Side-chain changes in a nanobody designed against archaeal NusA

The target is the archaeal probable transcription termination protein NusA: MPEITLTQNEIGLIARFQSITRATVRDCIIEGDEGVTFVVGSSDVGRAIGKKGANIKQASKVLKKEVHVVAYSEDPVKFIKNVMYPIKPKTINIEGKNSKTIAKVSVEARDRGSAIGSRGKNIHRLRNIVIRHHNIDDVTII

The starting nanobody, numbered sequentially along its chain, is: QVQLQESGGGLVQAGGSLRLSCAASGNTSGNNLVGWYRQAPGKEREFVAAIQNDGNIWYADSVKGRFTISRDNAKNTVYLQMNSLKPEDTAVYYCASVDQEYWGQGTQVTVSS

The two are predicted to dock like this:
């Protein structure tokens, strides 16, 4: 299992997010200057978002960041789907070769640009989140 | 308010081990995320490790694999087991209630080469 390491900044963000939302956080990933993703248990997603998004909106205001929430799943395929939301992958195949495990993800042609993102931003985010929580060494859009 | 008392600091040779304790008393409700931080002379206070009630443990990259945080809920005590100590680990170590933004008084750890 990968061991997640955090800095003082992420720990502080976790504490503040938990105080605002009452959701228990599993991970915090800072995304450049303006974004943050919190990984929460599936039973905490409702608390993290709040009625009509009230909690996630308040968290975004207080933290001065664009806040994303991802539900954790013990199933790596489901977890990849959760990270990619609202893009729905067509297929996800997890393949092992030469002691490496790679998730190969296909999407509709119209979604490929969004799935990869400007300068690879979204595929980098997907890869980073997934490798922190599952024994997967890489994620590729095929 | 939670009260935090660190103990277990001292002088140790490089490669040695120490176990720090952080005993919590007073208002321990809302003390769900407890962390160890350290501050070396002339440096900013930095995160070392944290443990969450019913949940996750996180480490700074610099101590990963050498330090272990744990909790004894019956004693309201959080521990930091520090193995394979290096001179760079020399610092005052603080226990903190991250939720309440409250810090203990600190305990000195000195690692001689």
């Amino acid at each position: 299992m990968p061991e997640i390491t955090l800095t003082q900044n992420e720990i502080g963000l976790i504490a503040r997010f938990q105080s605002i939302t009452r959701a228990t956080v599993r991970d915090c990933i800072i995304e450049g200057d303006e974004g943050v993703t919190f990984v929460v248990g599936s039973s905490d997603v409702g608390r993290a978002i709040g009625k009509k998004g009230a909690n996630i909106k308040q968290a975004s205001k207080v933290l001065k960041k664009e806040v994303h929430v991802v539900a954790y799943s013990e199933d790596p395929v489901k977890f990849i789907k959760n990270v990619m939301y609202p893009i729905k992958p067509k297929t996800i195949n997890i393949e092992g070769k030469n002691s490496k495990t790679i998730a190969k993800v296909s999407v509709e042609a119209r979604d490929r640009g969004s799935a990869i993102g400007s300068r690879g931003k979204n595929i980098h985010r997907l890869r980073n989140i997934v490798i922190r929580h599952h024994n997967i060494d890489d994620v590729t859009i095929i | 308010q939670v009260q935090l008392q660190e103990s277990g600091g001292g002088l140790v040779q490089a490669g040695g081990s120490l176990r720090l304790s952080c005993a919590a008393s007073g208002n321990t409700s809302g003390n769900n995320l407890v962390g160890w931080y350290r501050q070396a002379p002339g440096k900013e206070r930095e995160f070392v490790a944290a443990i969450q009630n019913d949940g996750n443990i996180w480490y700074a990259d610099s101590v990963k694999g050498r330090f272990t945080i744990s909790r004894d809920n019956a004693k309201n005590t959080v521990y930091l087991q520090m193995n394979s100590l290096k001179p760079e680990d020399t610092a005052v170590y603080y226990c903190a209630s991250v939720d309440q933004e409250y810090w203990g008084q600190g305990t000195q750890v000195t690692v001689s080469s």

All structures and outcomes come from comparing computed models of the complex, and none is measured.

The first variant is V34M/W58N. Binder Val34 has no steady target contact, whereas Trp58 in CDR2 lies against target Ile4, Leu6, Ile11, Ile14 and Arg26 and hydrogen-bonds to the Arg26 backbone. The pair appears to leave predicted affinity far below that of the parent, the best design so far. No reliable binding arrangement emerges, possibly because small, polar asparagine cannot cover this hydrophobic patch, although Met34 may contribute.

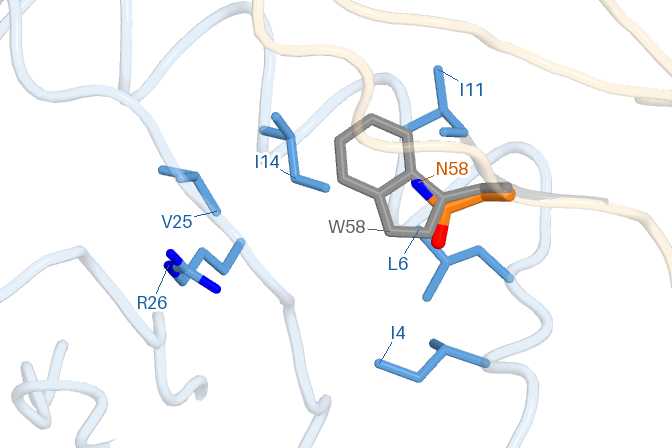
W58N overlaid on the parent's pose near target Ile11 and Ile14, with the old side chain gray, the new orange and target residues blue. Here and below, any dashes link polar atoms that lie close in one sampled model; only those that persist from model to model count as bonds in the text.

W58Y/Y59R replaces the same tryptophan and its neighbor Tyr59, whose backbone bonds to that of target Leu6. These changes disfavor predicted binding. Tyr58 still touches target Leu6, Ile11 and Ile14 but loses Ile4 and Arg26, bonding instead to the Val25 backbone. Arg59 forms a salt bridge with target Glu3, which may not offset the reduced packing.

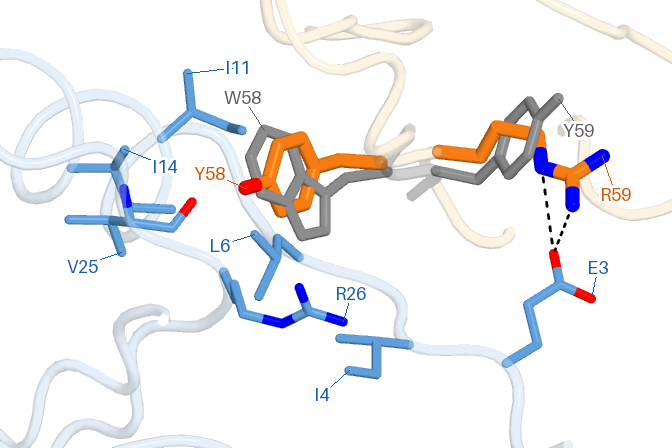
W58Y/Y59R near target Glu3, Leu6, Ile11 and Val25.

Q52T/Y59I alters Tyr59 along with CDR2 Gln52, which hydrogen-bonds to target Gln18 and the Val25 backbone. This variant is expected to bind far worse. It cannot be placed confidently, and threonine may be too short to bridge both partners.

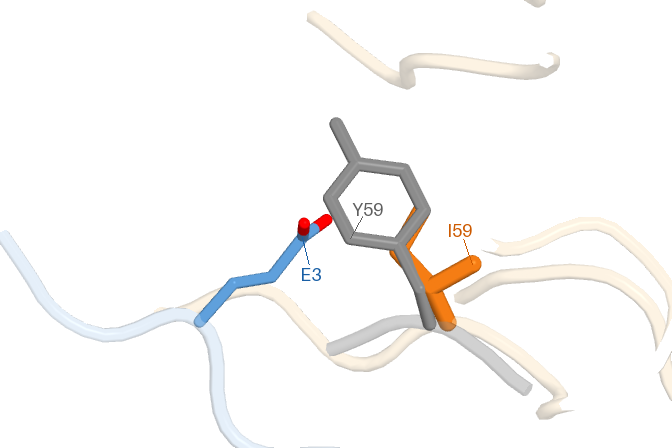
Y59I beside target Glu3.

L33E/N56L replaces CDR1 Leu33, which rests on target Ala15, and CDR2 Asn56, which bonds to the target's Val25 backbone. Predicted affinity comes out far lower. No dependable complex results, perhaps because a carboxylate is costly to bury against a nonpolar helix face.

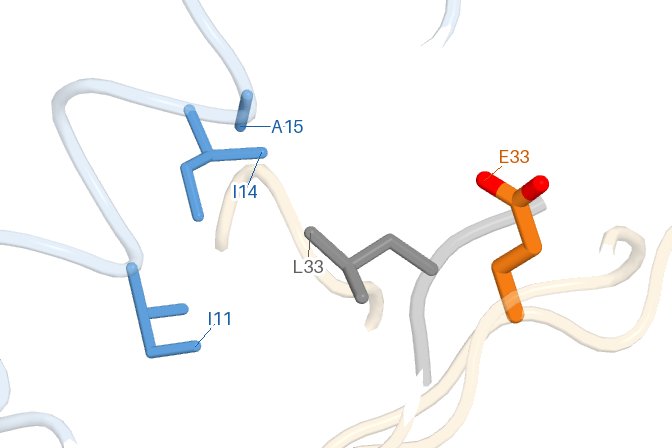
L33E overlaid on the parent's pose near target Ile11, Ile14 and Ala15.

L33M/Q52L changes the binder's contacts with target Ala15, Gln18 and Val25. The combination strongly disfavors modelled binding. Its placement is uncertain, but leucine cannot make glutamine's side-chain hydrogen bonds, a plausible cost.

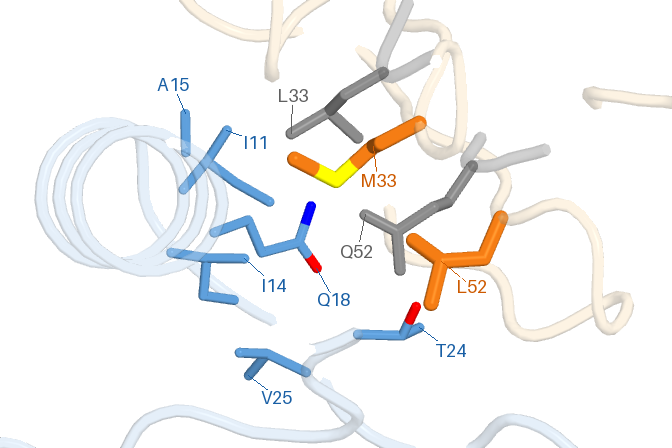
L33M/Q52L near target Ala15, Gln18 and Val25.

Q52Y/N56D replaces both binder residues that bond to the target's Val25 backbone. The prediction is much weaker binding. No clear pose is found; tyrosine may be too bulky, and aspartate lacks asparagine's hydrogen-bond donor.

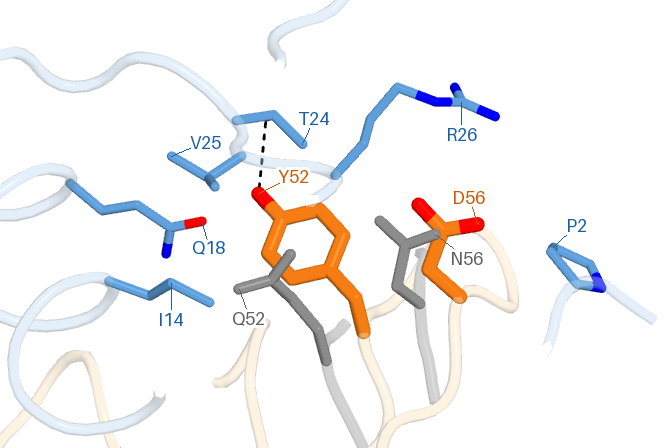
Q52Y/N56D near target Gln18, Val25 and Arg26.

L33Q/Y59R changes the leucine touching target Ala15 and the tyrosine paired with target Leu6. Computed affinity falls sharply. With no reliable complex, contacts cannot explain the loss, though both earlier variants with a replaced Leu33 also fare poorly.

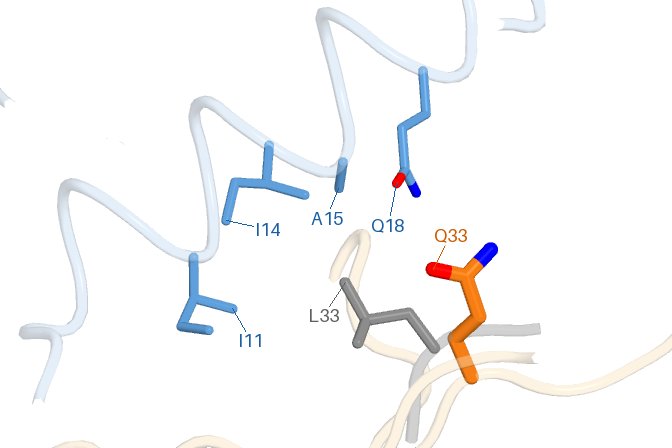
L33Q overlaid on the parent's pose near target Ala15 and Gln18.

N56I/V98I replaces Asn56, bonded to the target's Val25 backbone, and CDR3 Val98, which touches target Ile11. Together they favor predicted binding, and the variant becomes the parent. Ile56 trades the hydrogen bond for packing against target Arg26, while Ile98 keeps the Ile11 contact. Arginine's long side chain offers nonpolar surface, so added burial at either position could explain the gain.

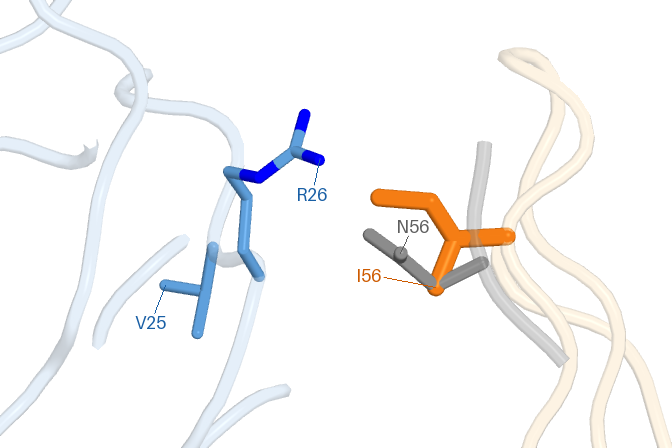
N56I beside target Val25 and Arg26.

A50L/Y59M changes CDR2 Ala50, which grazes target Ile11, and Tyr59, the backbone partner of target Leu6. This variant is predicted to bind far worse. It finds no convincing position on the target, possibly because leucine overfills the space beside Ile11.

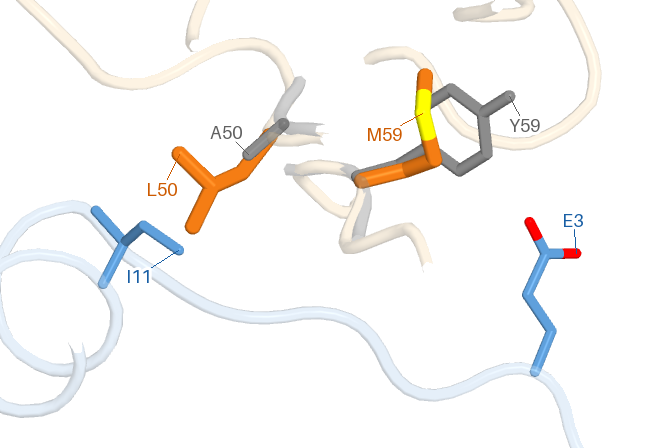
A50L/Y59M overlaid on the parent's pose near target Glu3 and Ile11.

L33I/I56P alters the residues lying against target Ala15 and Arg26. It seems to leave modelled affinity lower. Both contacts persist and binder Trp58 and Tyr59 each gain a bond to the target backbone, while framework Phe47 loses target Thr7. These contacts do not readily explain the decline.

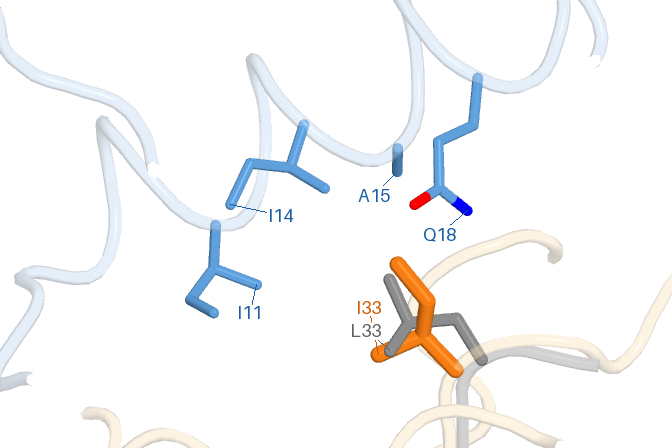
L33I near target Ile14 and Ala15.

N32I/W58D changes CDR1 Asn32, which has no stable contact, and Trp58, which in this parent covers target Leu6, Ile11, Ile14 and Arg26. The pair strongly disfavors predicted binding. No trustworthy pose remains, consistent with a short, charged side chain being unsuited to the hydrophobic patch.

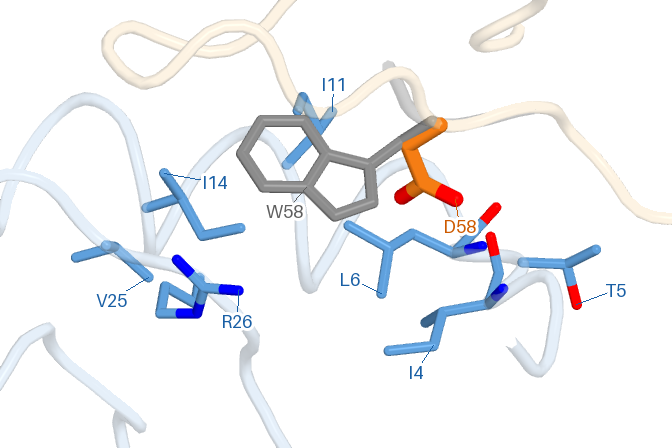
W58D overlaid on the parent's pose near target Leu6, Ile11 and Ile14.

I56V/Y59D replaces Ile56, lying along target Arg26, and Tyr59, paired with target Leu6. The expected result is far weaker binding. Val56 only brushes Arg26, and Asp59 keeps the backbone bond but sits close to target Glu3. Lost packing and repulsion between carboxylates probably both matter.

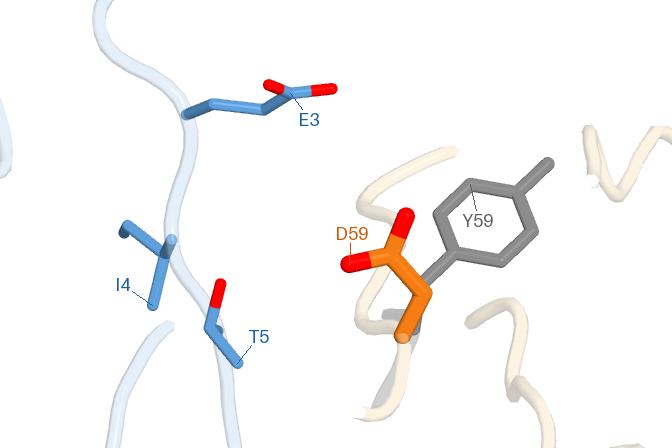
Y59D near target Glu3, Ile4 and Thr5.

W58Y/D99L changes the tryptophan on the hydrophobic patch and CDR3 Asp99, which scarcely reaches target Ala15. Predicted affinity comes out higher, and both changes are carried forward. Tyr58 covers the patch, including target Ile4, and bonds to the Val25 and Arg26 backbones. Leu99 rests on target Ala15 and Gln18, while binder Leu33 loses Ala15 and Phe47 loses Leu6 and Thr7. Binder Ile57 and Tyr59 gain backbone bonds to target Ile4. Better helix coverage and strand pairing may underlie the gain. Because W58Y fares worse alongside Y59R in the earlier parent, tyrosine alone cannot be credited.

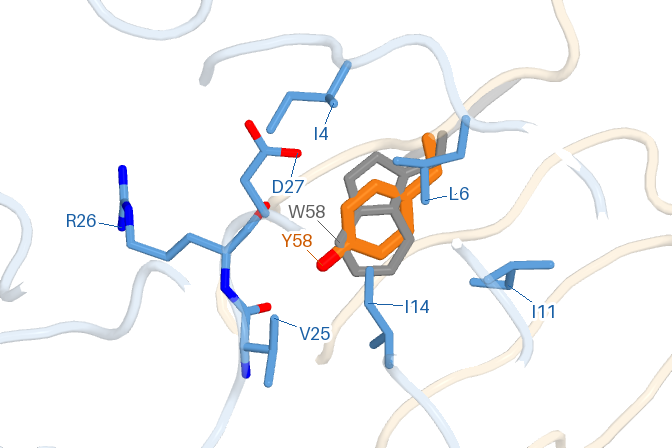
W58Y near target Ile4, Ile11, Val25 and Arg26.

Y58P/Y59R replaces that new tyrosine and Tyr59, which now touches target Glu3 and pairs with the Ile4 and Leu6 backbones. These changes weigh heavily against computed binding. The complex is poorly defined, plausibly because proline removes the aromatic ring and distorts the pairing strand.

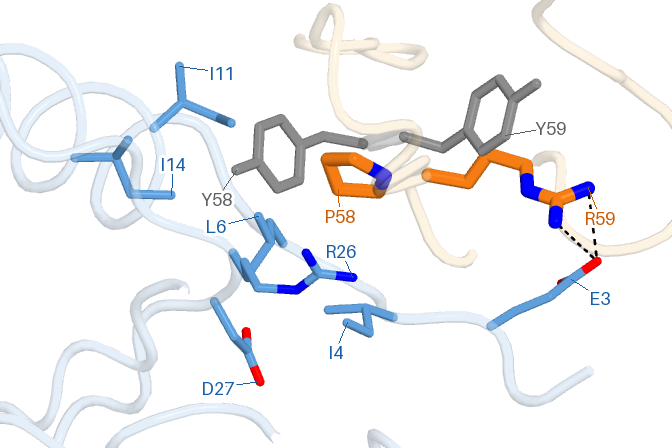
Y58P/Y59R near target Glu3, Ile4 and Leu6.

L33R/Y58F changes Leu33, now only skimming target Ile11 and Ile14, and Tyr58, which covers the patch and bonds to target Val25 and Arg26. The variant is modelled as binding far worse. The nanobody adopts a different pose, with Arg33 forming a salt bridge to target Asp75 and touching Val77, and Phe58 against target Pro76 and Ile94. The added charge, the missing hydroxyl or both may disfavor the original site.

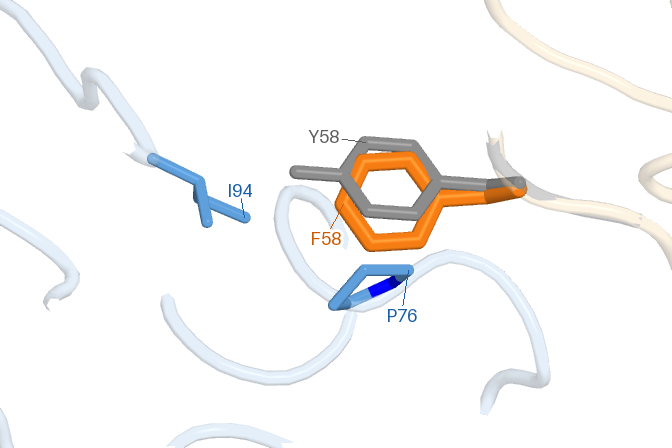
Y58F near target Pro76 and Ile94, with the parent overlaid on the variant's pose.

I57V/Y59L alters two CDR2 residues that touch target Glu3 and between them pair with the Pro2, Ile4 and Leu6 backbones. Predicted affinity stays about where it was, and the parent is retained. All these contacts survive, suggesting that the pairing does not require these exact side chains.

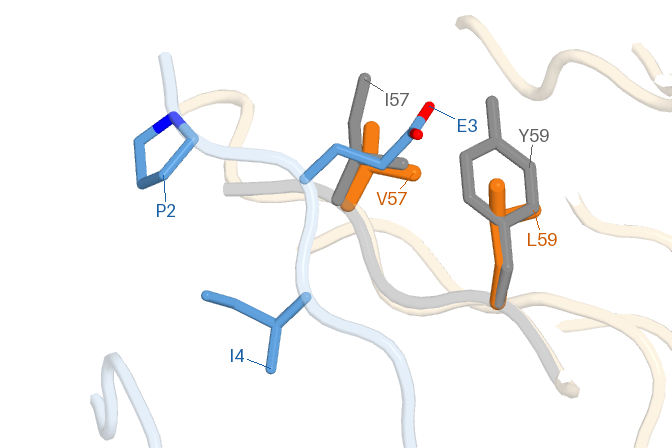
I57V/Y59L beside target Pro2, Glu3 and Ile4.

Y59P/L99Y replaces Tyr59, paired with target Ile4 and Leu6, and Leu99, seated on target Ala15 and Gln18. The combination strongly disfavors predicted binding. Pro59 still touches target Glu3 but loses both backbone bonds, binder Ile57 loses its bond to Ile4, and Tyr99 only grazes Ala15. Proline lacks a backbone NH and probably disrupts the pairing, while tyrosine may fit the helix poorly.

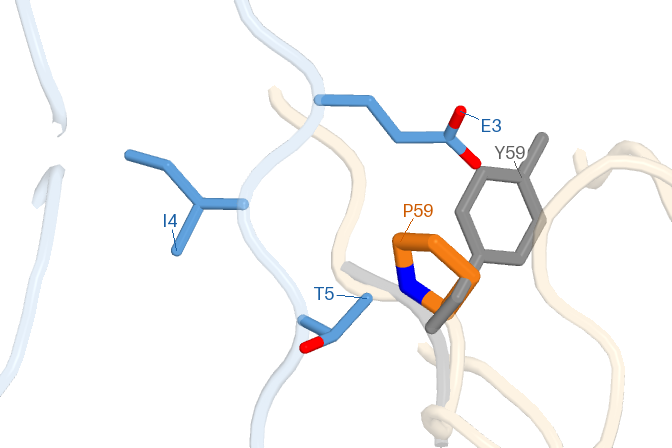
Y59P near target Glu3, Ile4 and Thr5.

The best design overall is N56I/W58Y/V98I/D99L, which has a confidently modelled interface and is predicted to bind far better than the starting nanobody: QVQLQESGGGLVQAGGSLRLSCAASGNTSGNNLVGWYRQAPGKEREFVAAIQNDGIIYYADSVKGRFTISRDNAKNTVYLQMNSLKPEDTAVYYCASILQEYWGQGTQVTVSS

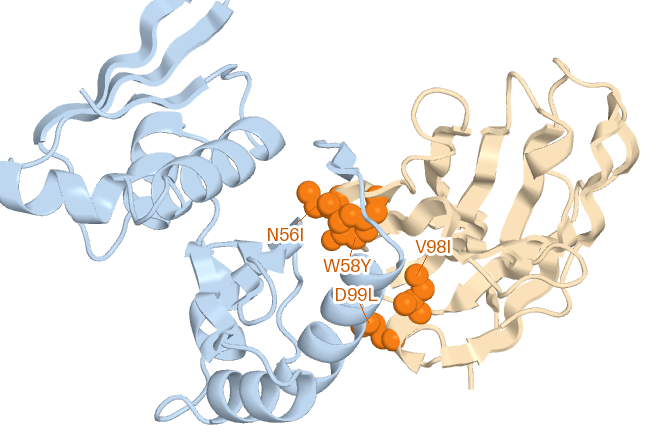
The final complex, with the target pale blue, the binder pale orange and the N56I/W58Y/V98I/D99L side chains as orange spheres.

The predictions favor a binder whose residues 57 to 59 pair, backbone to backbone, with target Pro2, Ile4 and Leu6. Positions 57 and 59 accept isoleucine with tyrosine, or valine with leucine. Position 58 calls for an aromatic ring over target Ile4, Leu6, Ile11 and Ile14, with a donor able to reach the Val25 or Arg26 backbone. The favored surroundings are glutamine at 52, bridging target Gln18 and Val25, isoleucine at 56 against target Arg26, and leucine at 99 on target Ala15 and Gln18.

Because every variant carries two changes, individual preferences remain inferences. With that limit, the predictions argue against proline at 56, 58 or 59, small polar residues at 58, a negative charge beside target Glu3, charged or polar residues at 33, extra bulk at 50, and replacement of Gln52.